# Side-chain swaps in an antibody Fv against an Lrp/AsnC domain protein

Target sequence: MDAYILVNTDPGKIWDVAEKALEIKGVKMAHAVTGEFDVVIHVEFAKTDALSKIIKQVQAIKGVRKTQTLIAVPRPVRE

Starting antibody Fv: VH: EVQLVESGGGLVQPGGSLRLSCAASGLTISNKFMRWVRQAPGKGLEWVSLIAGEDMTEYADSVKGRFIISRHNSKNILYLQMNSLRAEDTAVYFCARRLFDDETTVWGQGTAVTVSA VL: DIQLTQSPSFLSASVGDRVTITCRASQGIYDNLAWYQQKPGRAPKLLIYAASNLQSGVPSRFSGSGSGTVFTLTISSLQPEDFATYYCQQSGSPLRTFGQGTKLEIK

Folding the sequences together gives this model.
Amino acid sequence: MDAYILVNTDPGKIWDVAEKALEIKGVKMAHAVTGEFDVVIHVEFAKTDALSKIIKQVQAIKGVRKTQTLIAVPRPVRE
Amino acid sequence: EVQLVESGGGLVQPGGSLRLSCAASGLTISNKFMRWVRQAPGKGLEWVSLIAGEDMTEYADSVKGRFIISRHNSKNILYLQMNSLRAEDTAVYFCARRLFDDETTVWGQGTAVTVSA
Amino acid sequence: DIQLTQSPSFLSASVGDRVTITCRASQGIYDNLAWYQQKPGRAPKLLIYAASNLQSGVPSRFSGSGSGTVFTLTISSLQPEDFATYYCQQSGSPLRTFGQGTKLEIK
Repeated sequence: MDAYILVNTDPGKIWDVAEKALEIKGVKMAHAVTGEFDVVIHVEFAKTDALSKIIKQVQAIKGVRKTQTLIAVPRPVRE
Repeated sequence: EVQLVESGGGLVQPGGSLRLSCAASGLTISNKFMRWVRQAPGKGLEWVSLIAGEDMTEYADSVKGRFIISRHNSKNILYLQMNSLRAEDTAVYFCARRLFDDETTVWGQGTAVTVSA
Repeated sequence: DIQLTQSPSFLSASVGDRVTITCRASQGIYDNLAWYQQKPGRAPKLLIYAASNLQSGVPSRFSGSGSGTVFTLTISSLQPEDFATYYCQQSGSPLRTFGQGTKLEIK
């Protein structure tokens, strides 16, 4: 299962947050981005409790102000 | 246990080339921020190069155009290809990685490069 | 490149002294500055991160302050084991450049 964690950071913390996020188990990619959010984190997880733990770890990174999580909608299986 | 082990240093003439390797164990280096840092004899620490993701690379101005950072993800080895070497490139070269929990950077033991005629 | 300049480059002091080392960044880096201690033949050891936060296990006589372009490391009462070279390092960019170092010698 895949999700994307959208992160806003304190000023000047974008790259630090991206680097630290990549050290969290389950994080596949972390990108500094333009727009409403500062960092987009791609995560892979097996169960919703694993996703919850990853979100808590991201929120604990110094400089993270808020997060919003988008869970990827699975691709339809062809009949 | 997390370890980084550098190798490939040695004596080389000015204008020569050398490839340094950093073998990682206890952690994967794929897509992570990995850095080379050097320290000339009796001098301070100097960052040299960075790799992150697939294609993000950065270099200190002093080595740009001469050094190439790369990695082999399945072998878990970071490389630094050093071309057109100069006397001022003489240093101990370290690979380095920042950990999540306590801001700690894992450093290798370093590999010595001497550029001398 | 963000350049860091430390002052002084060399400092001689006695046990019990208060010492201060300054780091100046070539551009604003908010609080994205760390202080490291390095003893001969050893890897650098983190003392202070994010300008003022004391790393776990580091004695409370070490403190950091500053923001923007000017930062200080203070040792309130110098101990014999504090004889080392001190480096500032910026994390305002992914490059993580270092200052040139300050060698602290015991009188």

The target is an Lrp/AsnC ligand binding domain-containing protein from a Candidatus Bathyarchaeota archaeon. The site centres on a helical face carrying target K13, W15, D16, E19, K20, L22 and E23, where acidic, basic and hydrophobic side chains lie close together. Around it are target strand residues K28 to H31 and loop residues P11, G12, I24, I61 and K62.

Nothing here is measured in a laboratory: both structures and outcomes are computed. Each mutant is built on and compared with the baseline, the best design so far. Numbering runs sequentially along each chain and follows no antibody scheme.

## Light-chain loops and CDR-H1

Light-chain N32Q + P94G alters CDR-L1, where the asparagine hydrogen-bonds to target K13 and the G12 backbone, and CDR-L3, where the proline rests against target W15. This mutant is predicted to bind more weakly than the baseline. Its placement on the target is uncertain, so contacts cannot explain the loss or assign it to either swap.

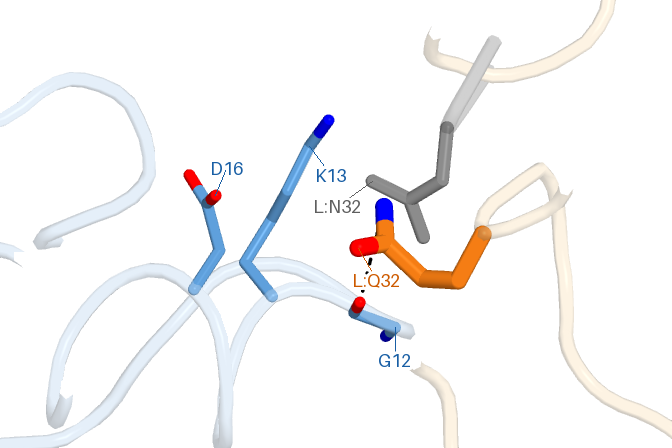
Light-chain N32Q beside target G12, K13 and D16, with the old side chain gray, the new one orange and target residues blue. The close-ups each come from a single predicted structure, whose polar contacts are dashed; the discussion ignores those that don't recur across predictions.

Heavy-chain R35Y + L99I replaces a CDR-H1 arginine salt-bridged to target E19 and a CDR-H3 leucine that grazes target E23. Against the target, this form is modelled to perform about on a par with the baseline, which stays. Neither new residue makes a steady contact, and the binder shifts: heavy-chain K32 and F33 leave target L22, and heavy-chain R98 stops packing against target E19. The contacts do not show what offsets these losses.

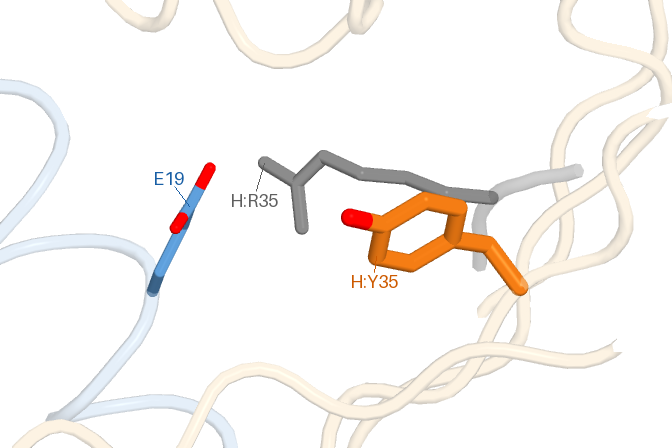
Heavy-chain R35Y beside target E19.

Light-chain Y30E puts an acid in place of the CDR-L1 ring that lies over target P11 and G12. The swap is estimated to diminish binding. No reliable arrangement of the complex emerges, though a carboxylate may be a poor partner for this uncharged patch of loop.

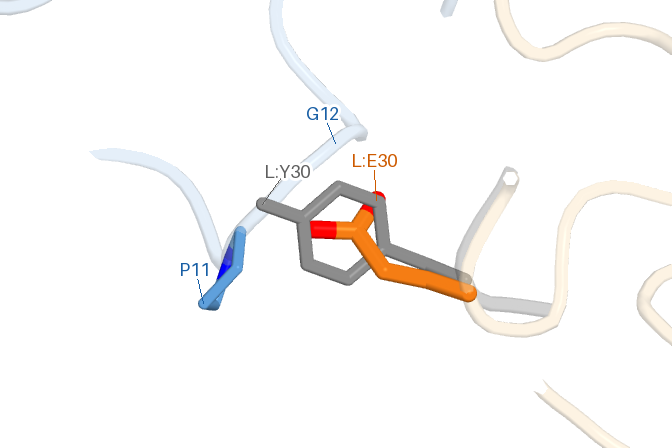
Light-chain Y30E beside target P11 and G12.

Light-chain Y30G + P94L removes that same ring and replaces the proline against target W15. Compared with the baseline, the computed outcome is roughly flat, and neither swap is kept. The binding geometry is unresolved. Either the tyrosine is dispensable here or the leucine compensates for its absence.

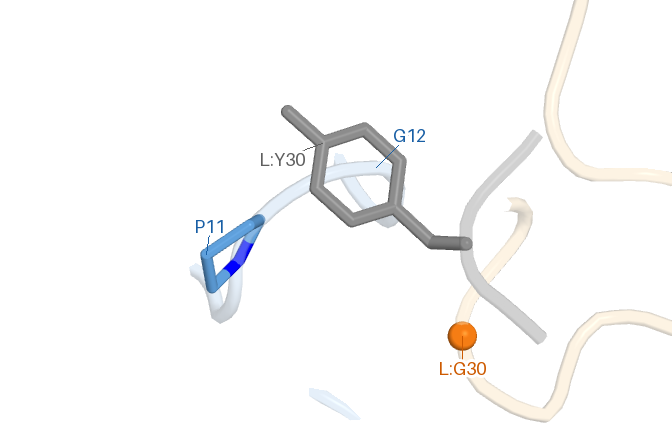
Light-chain Y30G beside target P11 and G12.

Heavy-chain F33E + light-chain N32R puts charges in place of a CDR-H1 ring touching target E19 and L22 and the asparagine bonded to target G12 and K13. The pair is expected to weaken the complex. The mutant cannot be placed with confidence, but repulsion is plausible at either position: glutamate near target E19, or arginine near target K13.

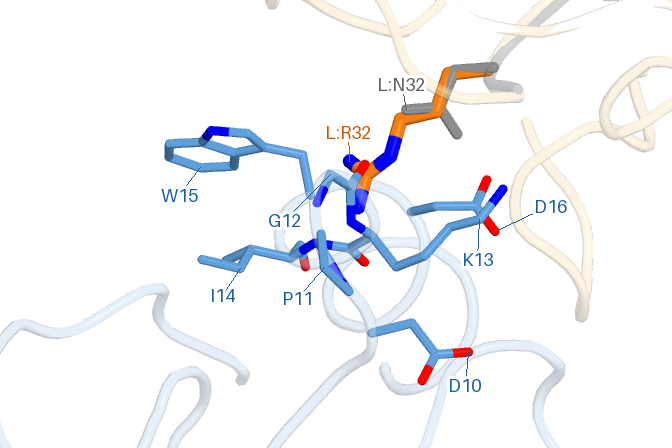
Light-chain N32R, laid onto the earlier design's pose, beside target D10 through D16.

Heavy-chain N31L + light-chain Y30P changes a CDR-H1 asparagine that hydrogen-bonds to the target K28 backbone, along with the tyrosine over target P11 and G12. Predicted binding worsens, again without a dependable structure. Leucine cannot make a side-chain hydrogen bond and proline constrains its loop, so either could contribute.

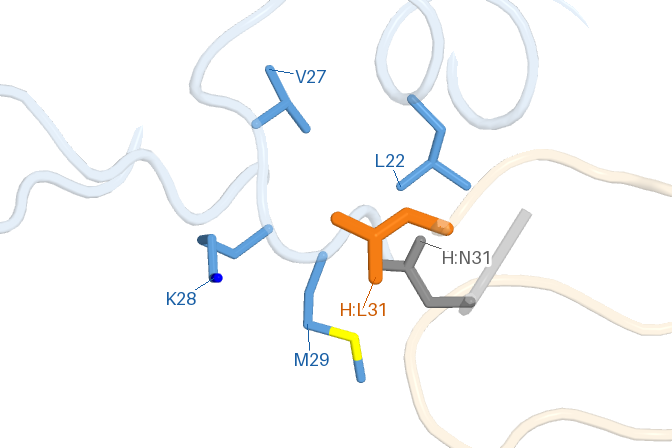
Heavy-chain N31L beside target L22, V27, K28 and M29.

## The helix face and the neighbouring strand

Light-chain R96K, still made on the starting design, changes a CDR-L3 arginine salt-bridged to target D16 and E19. This mutant is predicted to bind more strongly and becomes the baseline. The lysine retains only the bridge to target E19, while heavy-chain K32 gains packing against target E23. A small adjustment across the interface may help, but the local contacts do not explain the gain.

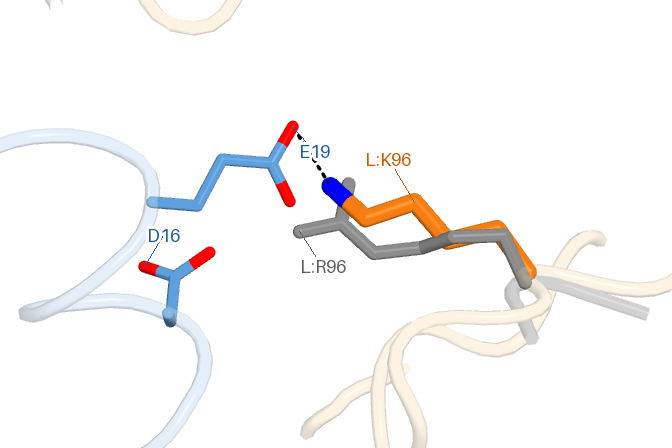
Light-chain R96K beside target D16 and E19.

Heavy-chain F33Y + G53Q adds a hydroxyl to the ring against target E19 and L22, and a side chain at a CDR-H2 glycine with no steady contact. This form performs better than the baseline in the prediction, and both swaps are carried forward. The tyrosine keeps the ring's contacts, while the glutamine lies against target L22 and M29 and hydrogen-bonds to the A30 backbone. Heavy-chain E54 now meets target M29, and heavy-chain K32 trades its packing at target E23 for a hydrogen bond to the L22 backbone. Reaching the strand is a plausible benefit, although the swaps are not tested separately.

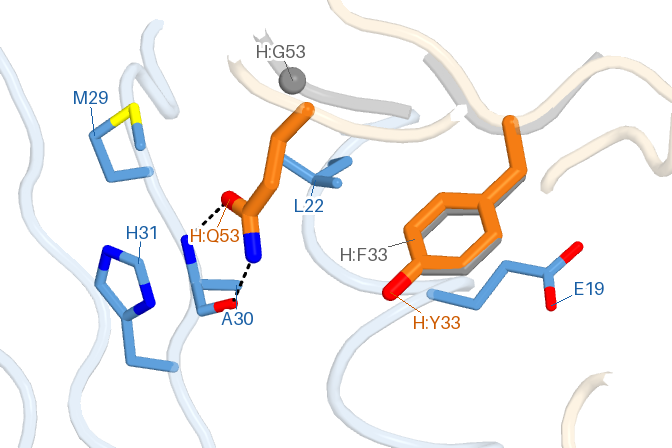
Heavy-chain F33Y + G53Q beside target E19, L22, M29, A30 and H31.

Heavy-chain R97K + D102T changes a CDR-H3 arginine salt-bridged to target E23 and an aspartate that just brushes target K20. The pair is estimated to boost binding and joins the baseline. The lysine preserves the bridge, and the threonine has no steady partner. Heavy-chain K32 leaves the target L22 backbone to pack and form a salt bridge with target E23. Heavy-chain F100 replaces heavy-chain R98 in packing against target K20, and heavy-chain Q53 loses target M29. Better charge pairing around target E23 may outweigh the losses.

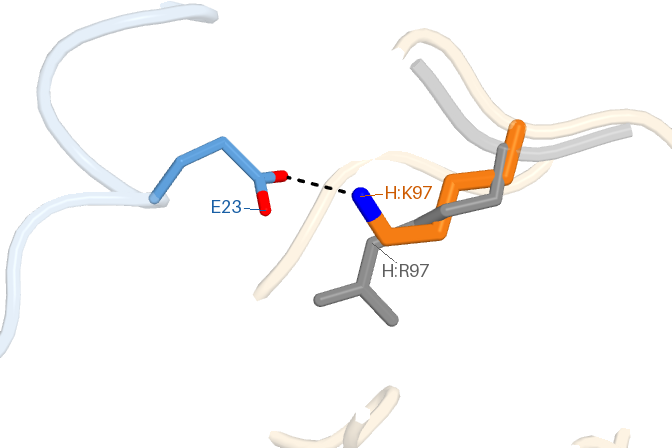
Heavy-chain R97K beside target E23.

## CDR-L3 and CDR-H3

Light-chain P94K replaces the proline against target W15 with a long, charged side chain. Relative to the baseline, the computed outcome is negative for binding. The lysine still touches the tryptophan, so no lost contact accounts for this. Added loop flexibility or a charge beside the indole could be responsible.

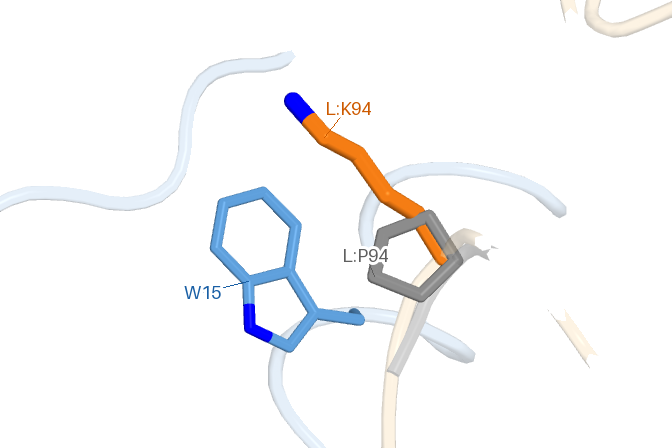
Light-chain P94K beside target W15.

Light-chain K96R restores the original arginine where lysine pairs with target E19. The swap is expected to leave the strength of the complex about unchanged, so lysine stays. The arginine bridges to target D16 and E19, and heavy-chain R98 regains packing against target K20. The earlier advantage of lysine apparently depends on the surrounding residues, and an added salt bridge need not bring a net gain.

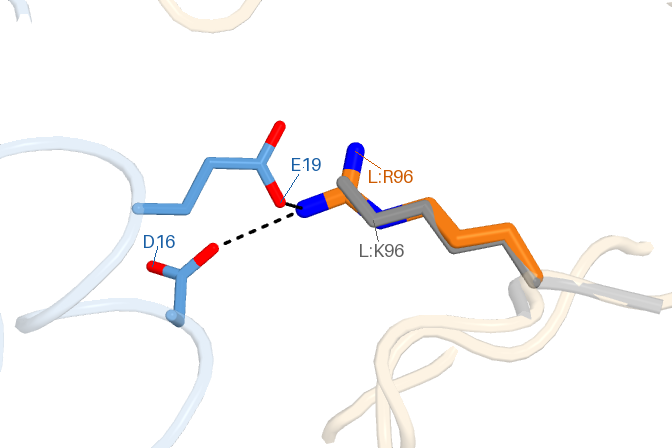
Light-chain K96R beside target D16 and E19.

Heavy-chain F100D + D101A replaces a CDR-H3 ring lying against target K20, E23, I24 and I61, and an adjacent aspartate without a steady contact. Predicted binding improves, and this mutant becomes the baseline. The new aspartate only skims target E23, but the alanine settles against target K20. Heavy-chain R98 gains a salt bridge to target E19 and packing against K20, and heavy-chain Q53 recovers target M29. The loop may fit the helix better with less bulk and a relocated acid, though neither swap can be credited alone.

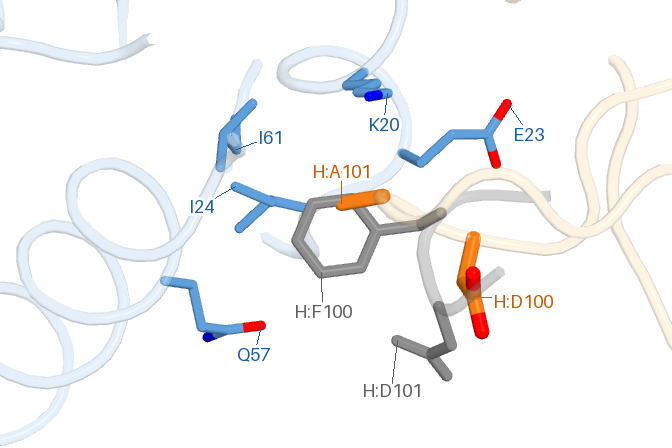
Heavy-chain F100D + D101A beside target K20, E23, I24, Q57 and I61.

## The flanks of the site

Light-chain N32S shortens the residue that hydrogen-bonds to target K13 and the G12 backbone. This mutant is predicted to bind about as strongly as the baseline and is not kept. Serine holds the bond to target G12 and loses the one to K13, suggesting that a small, neutral polar group suffices.

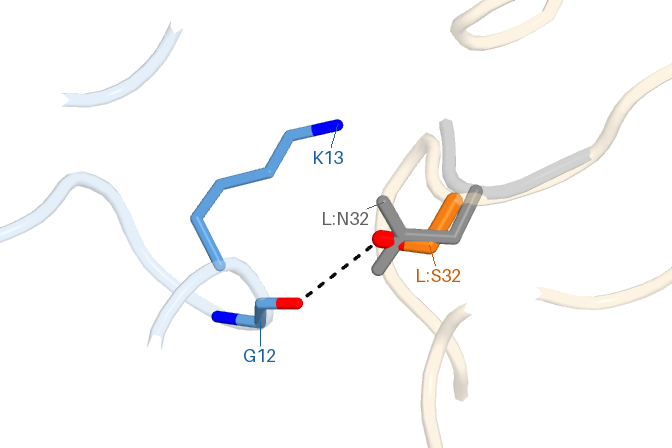
Light-chain N32S beside target G12 and K13.

Heavy-chain N31D + light-chain D31M changes the asparagine bonded to the target K28 backbone and the CDR-L1 aspartate salt-bridged to target K13. This form is modelled to perform far worse than the baseline. Both interactions vanish: the new aspartate only grazes target L22, and the methionine finds no steady partner. Heavy-chain Q53 moves from target M29 to H31, heavy-chain K32 loses packing at target E23, and heavy-chain R98 gains it at target E19. Losing polar anchors at opposite ends of the site probably explains the drop, in unknown proportions.

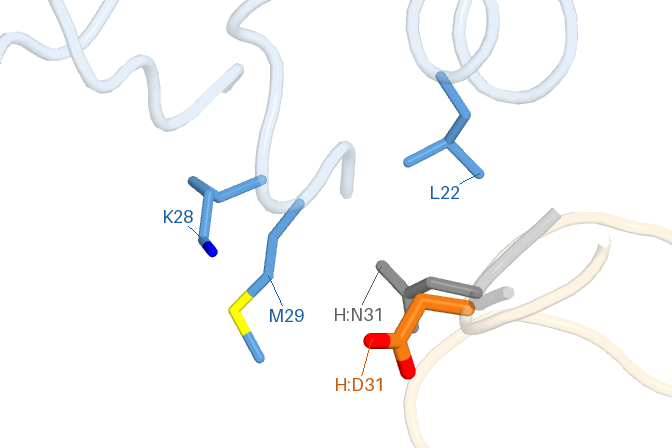
Heavy-chain N31D beside target L22, K28 and M29.

Heavy-chain E54N shortens and neutralises the CDR-H2 residue touching target M29. The swap is estimated to make little difference to binding, and the baseline stands. Asparagine makes the same contact, which therefore seems not to need a charge.

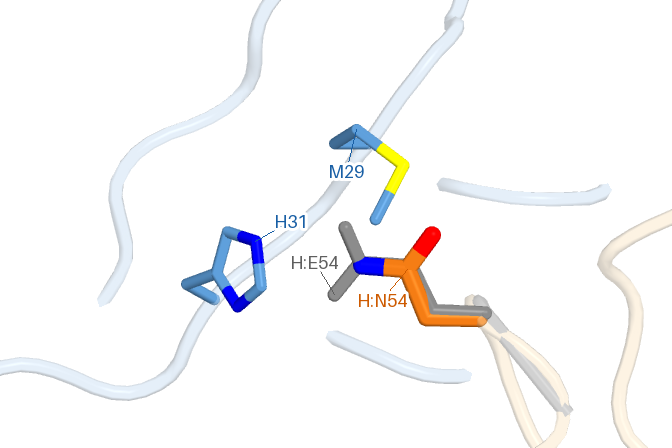
Heavy-chain E54N beside target M29 and H31.

Heavy-chain Q53G + light-chain P94L removes the glutamine engaging target L22, M29 and the A30 backbone, and replaces the proline at target W15. Against the baseline, the computed outcome is strongly negative for binding. Leucine still meets the tryptophan, but glycine makes no steady contact and heavy-chain E54 loses target M29. The packing of heavy-chain K32 moves from target E23 to L22, and heavy-chain R98 gains packing at target E19. Loss of the strand contacts is the likelier cause, since the leucine was tolerated in an earlier pair, though neither swap is isolated.

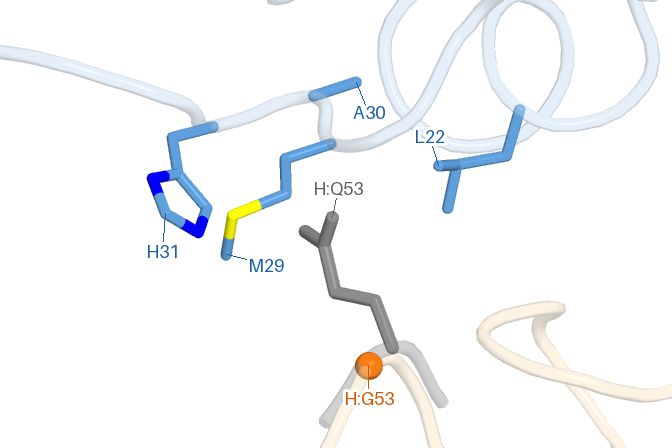
Heavy-chain Q53G beside target L22, M29, A30 and H31.

Heavy-chain T102Y + light-chain N32D enlarges a threonine that now brushes target K20 and charges the asparagine bonded to target G12 and K13. Predicted binding worsens sharply. The tyrosine hardly reaches target K20, while the aspartate packs and forms a salt bridge with target K13, loses the G12 bond and sits close to D16. Light-chain D31 and A50 also reach target K62, and heavy-chain K32 meets target L22. Repulsion from target D16 and the missing backbone bond may outweigh these additions, although the tyrosine could contribute.

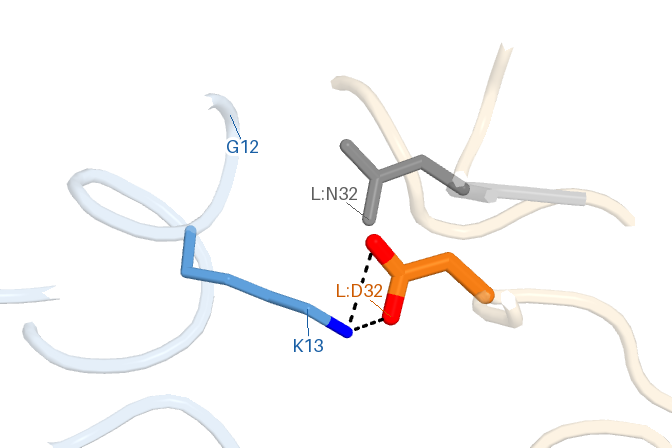
Light-chain N32D beside target G12 and K13.

Heavy-chain K97N + light-chain Y30A neutralises the lysine paired with target E23 and trims the ring over target P11 and G12. This mutant is predicted to bind far more weakly than the baseline. Asparagine offers target E23 only a hydrogen bond, the new alanine has no steady contact, and heavy-chain A101 loses target K20. Because an earlier pair tolerated removal of the ring, the lost salt bridge may matter more, but that comparison involves a different baseline.

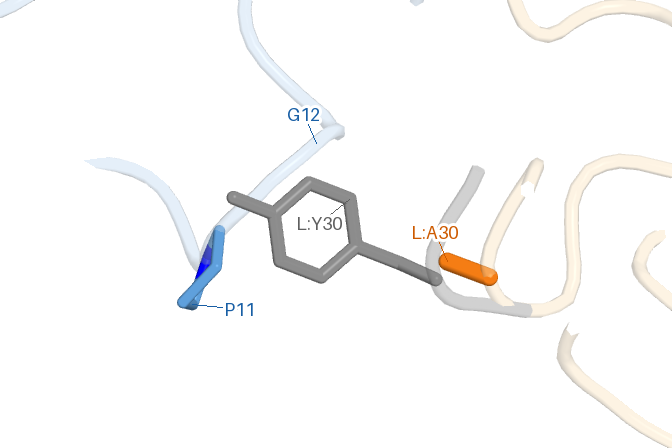
Light-chain Y30A beside target P11 and G12.

## The whole interface

The best design carries heavy-chain F33Y + G53Q + R97K + F100D + D101A + D102T and light-chain R96K. It is predicted to bind far better than the starting Fv, with a confidently modelled interface.

Final sequence: VH: EVQLVESGGGLVQPGGSLRLSCAASGLTISNKYMRWVRQAPGKGLEWVSLIAQEDMTEYADSVKGRFIISRHNSKNILYLQMNSLRAEDTAVYFCAKRLDATETTVWGQGTAVTVSA VL: DIQLTQSPSFLSASVGDRVTITCRASQGIYDNLAWYQQKPGRAPKLLIYAASNLQSGVPSRFSGSGSGTVFTLTISSLQPEDFATYYCQQSGSPLKTFGQGTKLEIK

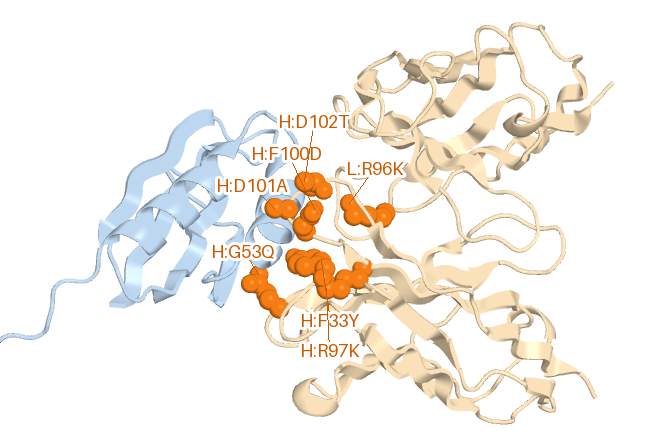
The final complex, with the target pale blue, the binder pale orange and side chains that differ from the start as orange spheres.

The predictions favor a binder that meets the acids of the target helix with positive side chains: heavy-chain K32 and K97 at target E23, heavy-chain R35 at target E19, and heavy-chain R98 at target D16 and E19. Acids answer the lysines, with light-chain D31 at target K13 and heavy-chain E103 at target K20. Nearby, aspartate and alanine at heavy-chain 100 and 101 are preferred as a pair over phenylalanine and aspartate.

Toward the strand, the favored design has an aromatic ring at heavy-chain 33 against target L22 and neutral amides at heavy-chain 31 and 53 bonded to the target backbone. At the other end, it has a small, neutral polar residue at light-chain 32, tyrosine at light-chain 30 and proline at light-chain 94 against target W15.

Single swaps argue against glutamate at light-chain 30 and lysine at light-chain 94. Paired swaps argue, less directly, against charge or extra length at light-chain 32, an acid at heavy-chain 33, and removal of the amides at heavy-chain 31 and 53 or the charges at heavy-chain 97 and light-chain 31. Because opposite charges lie so close on this target, a new salt bridge is best judged together with its neighbours and the contacts it displaces.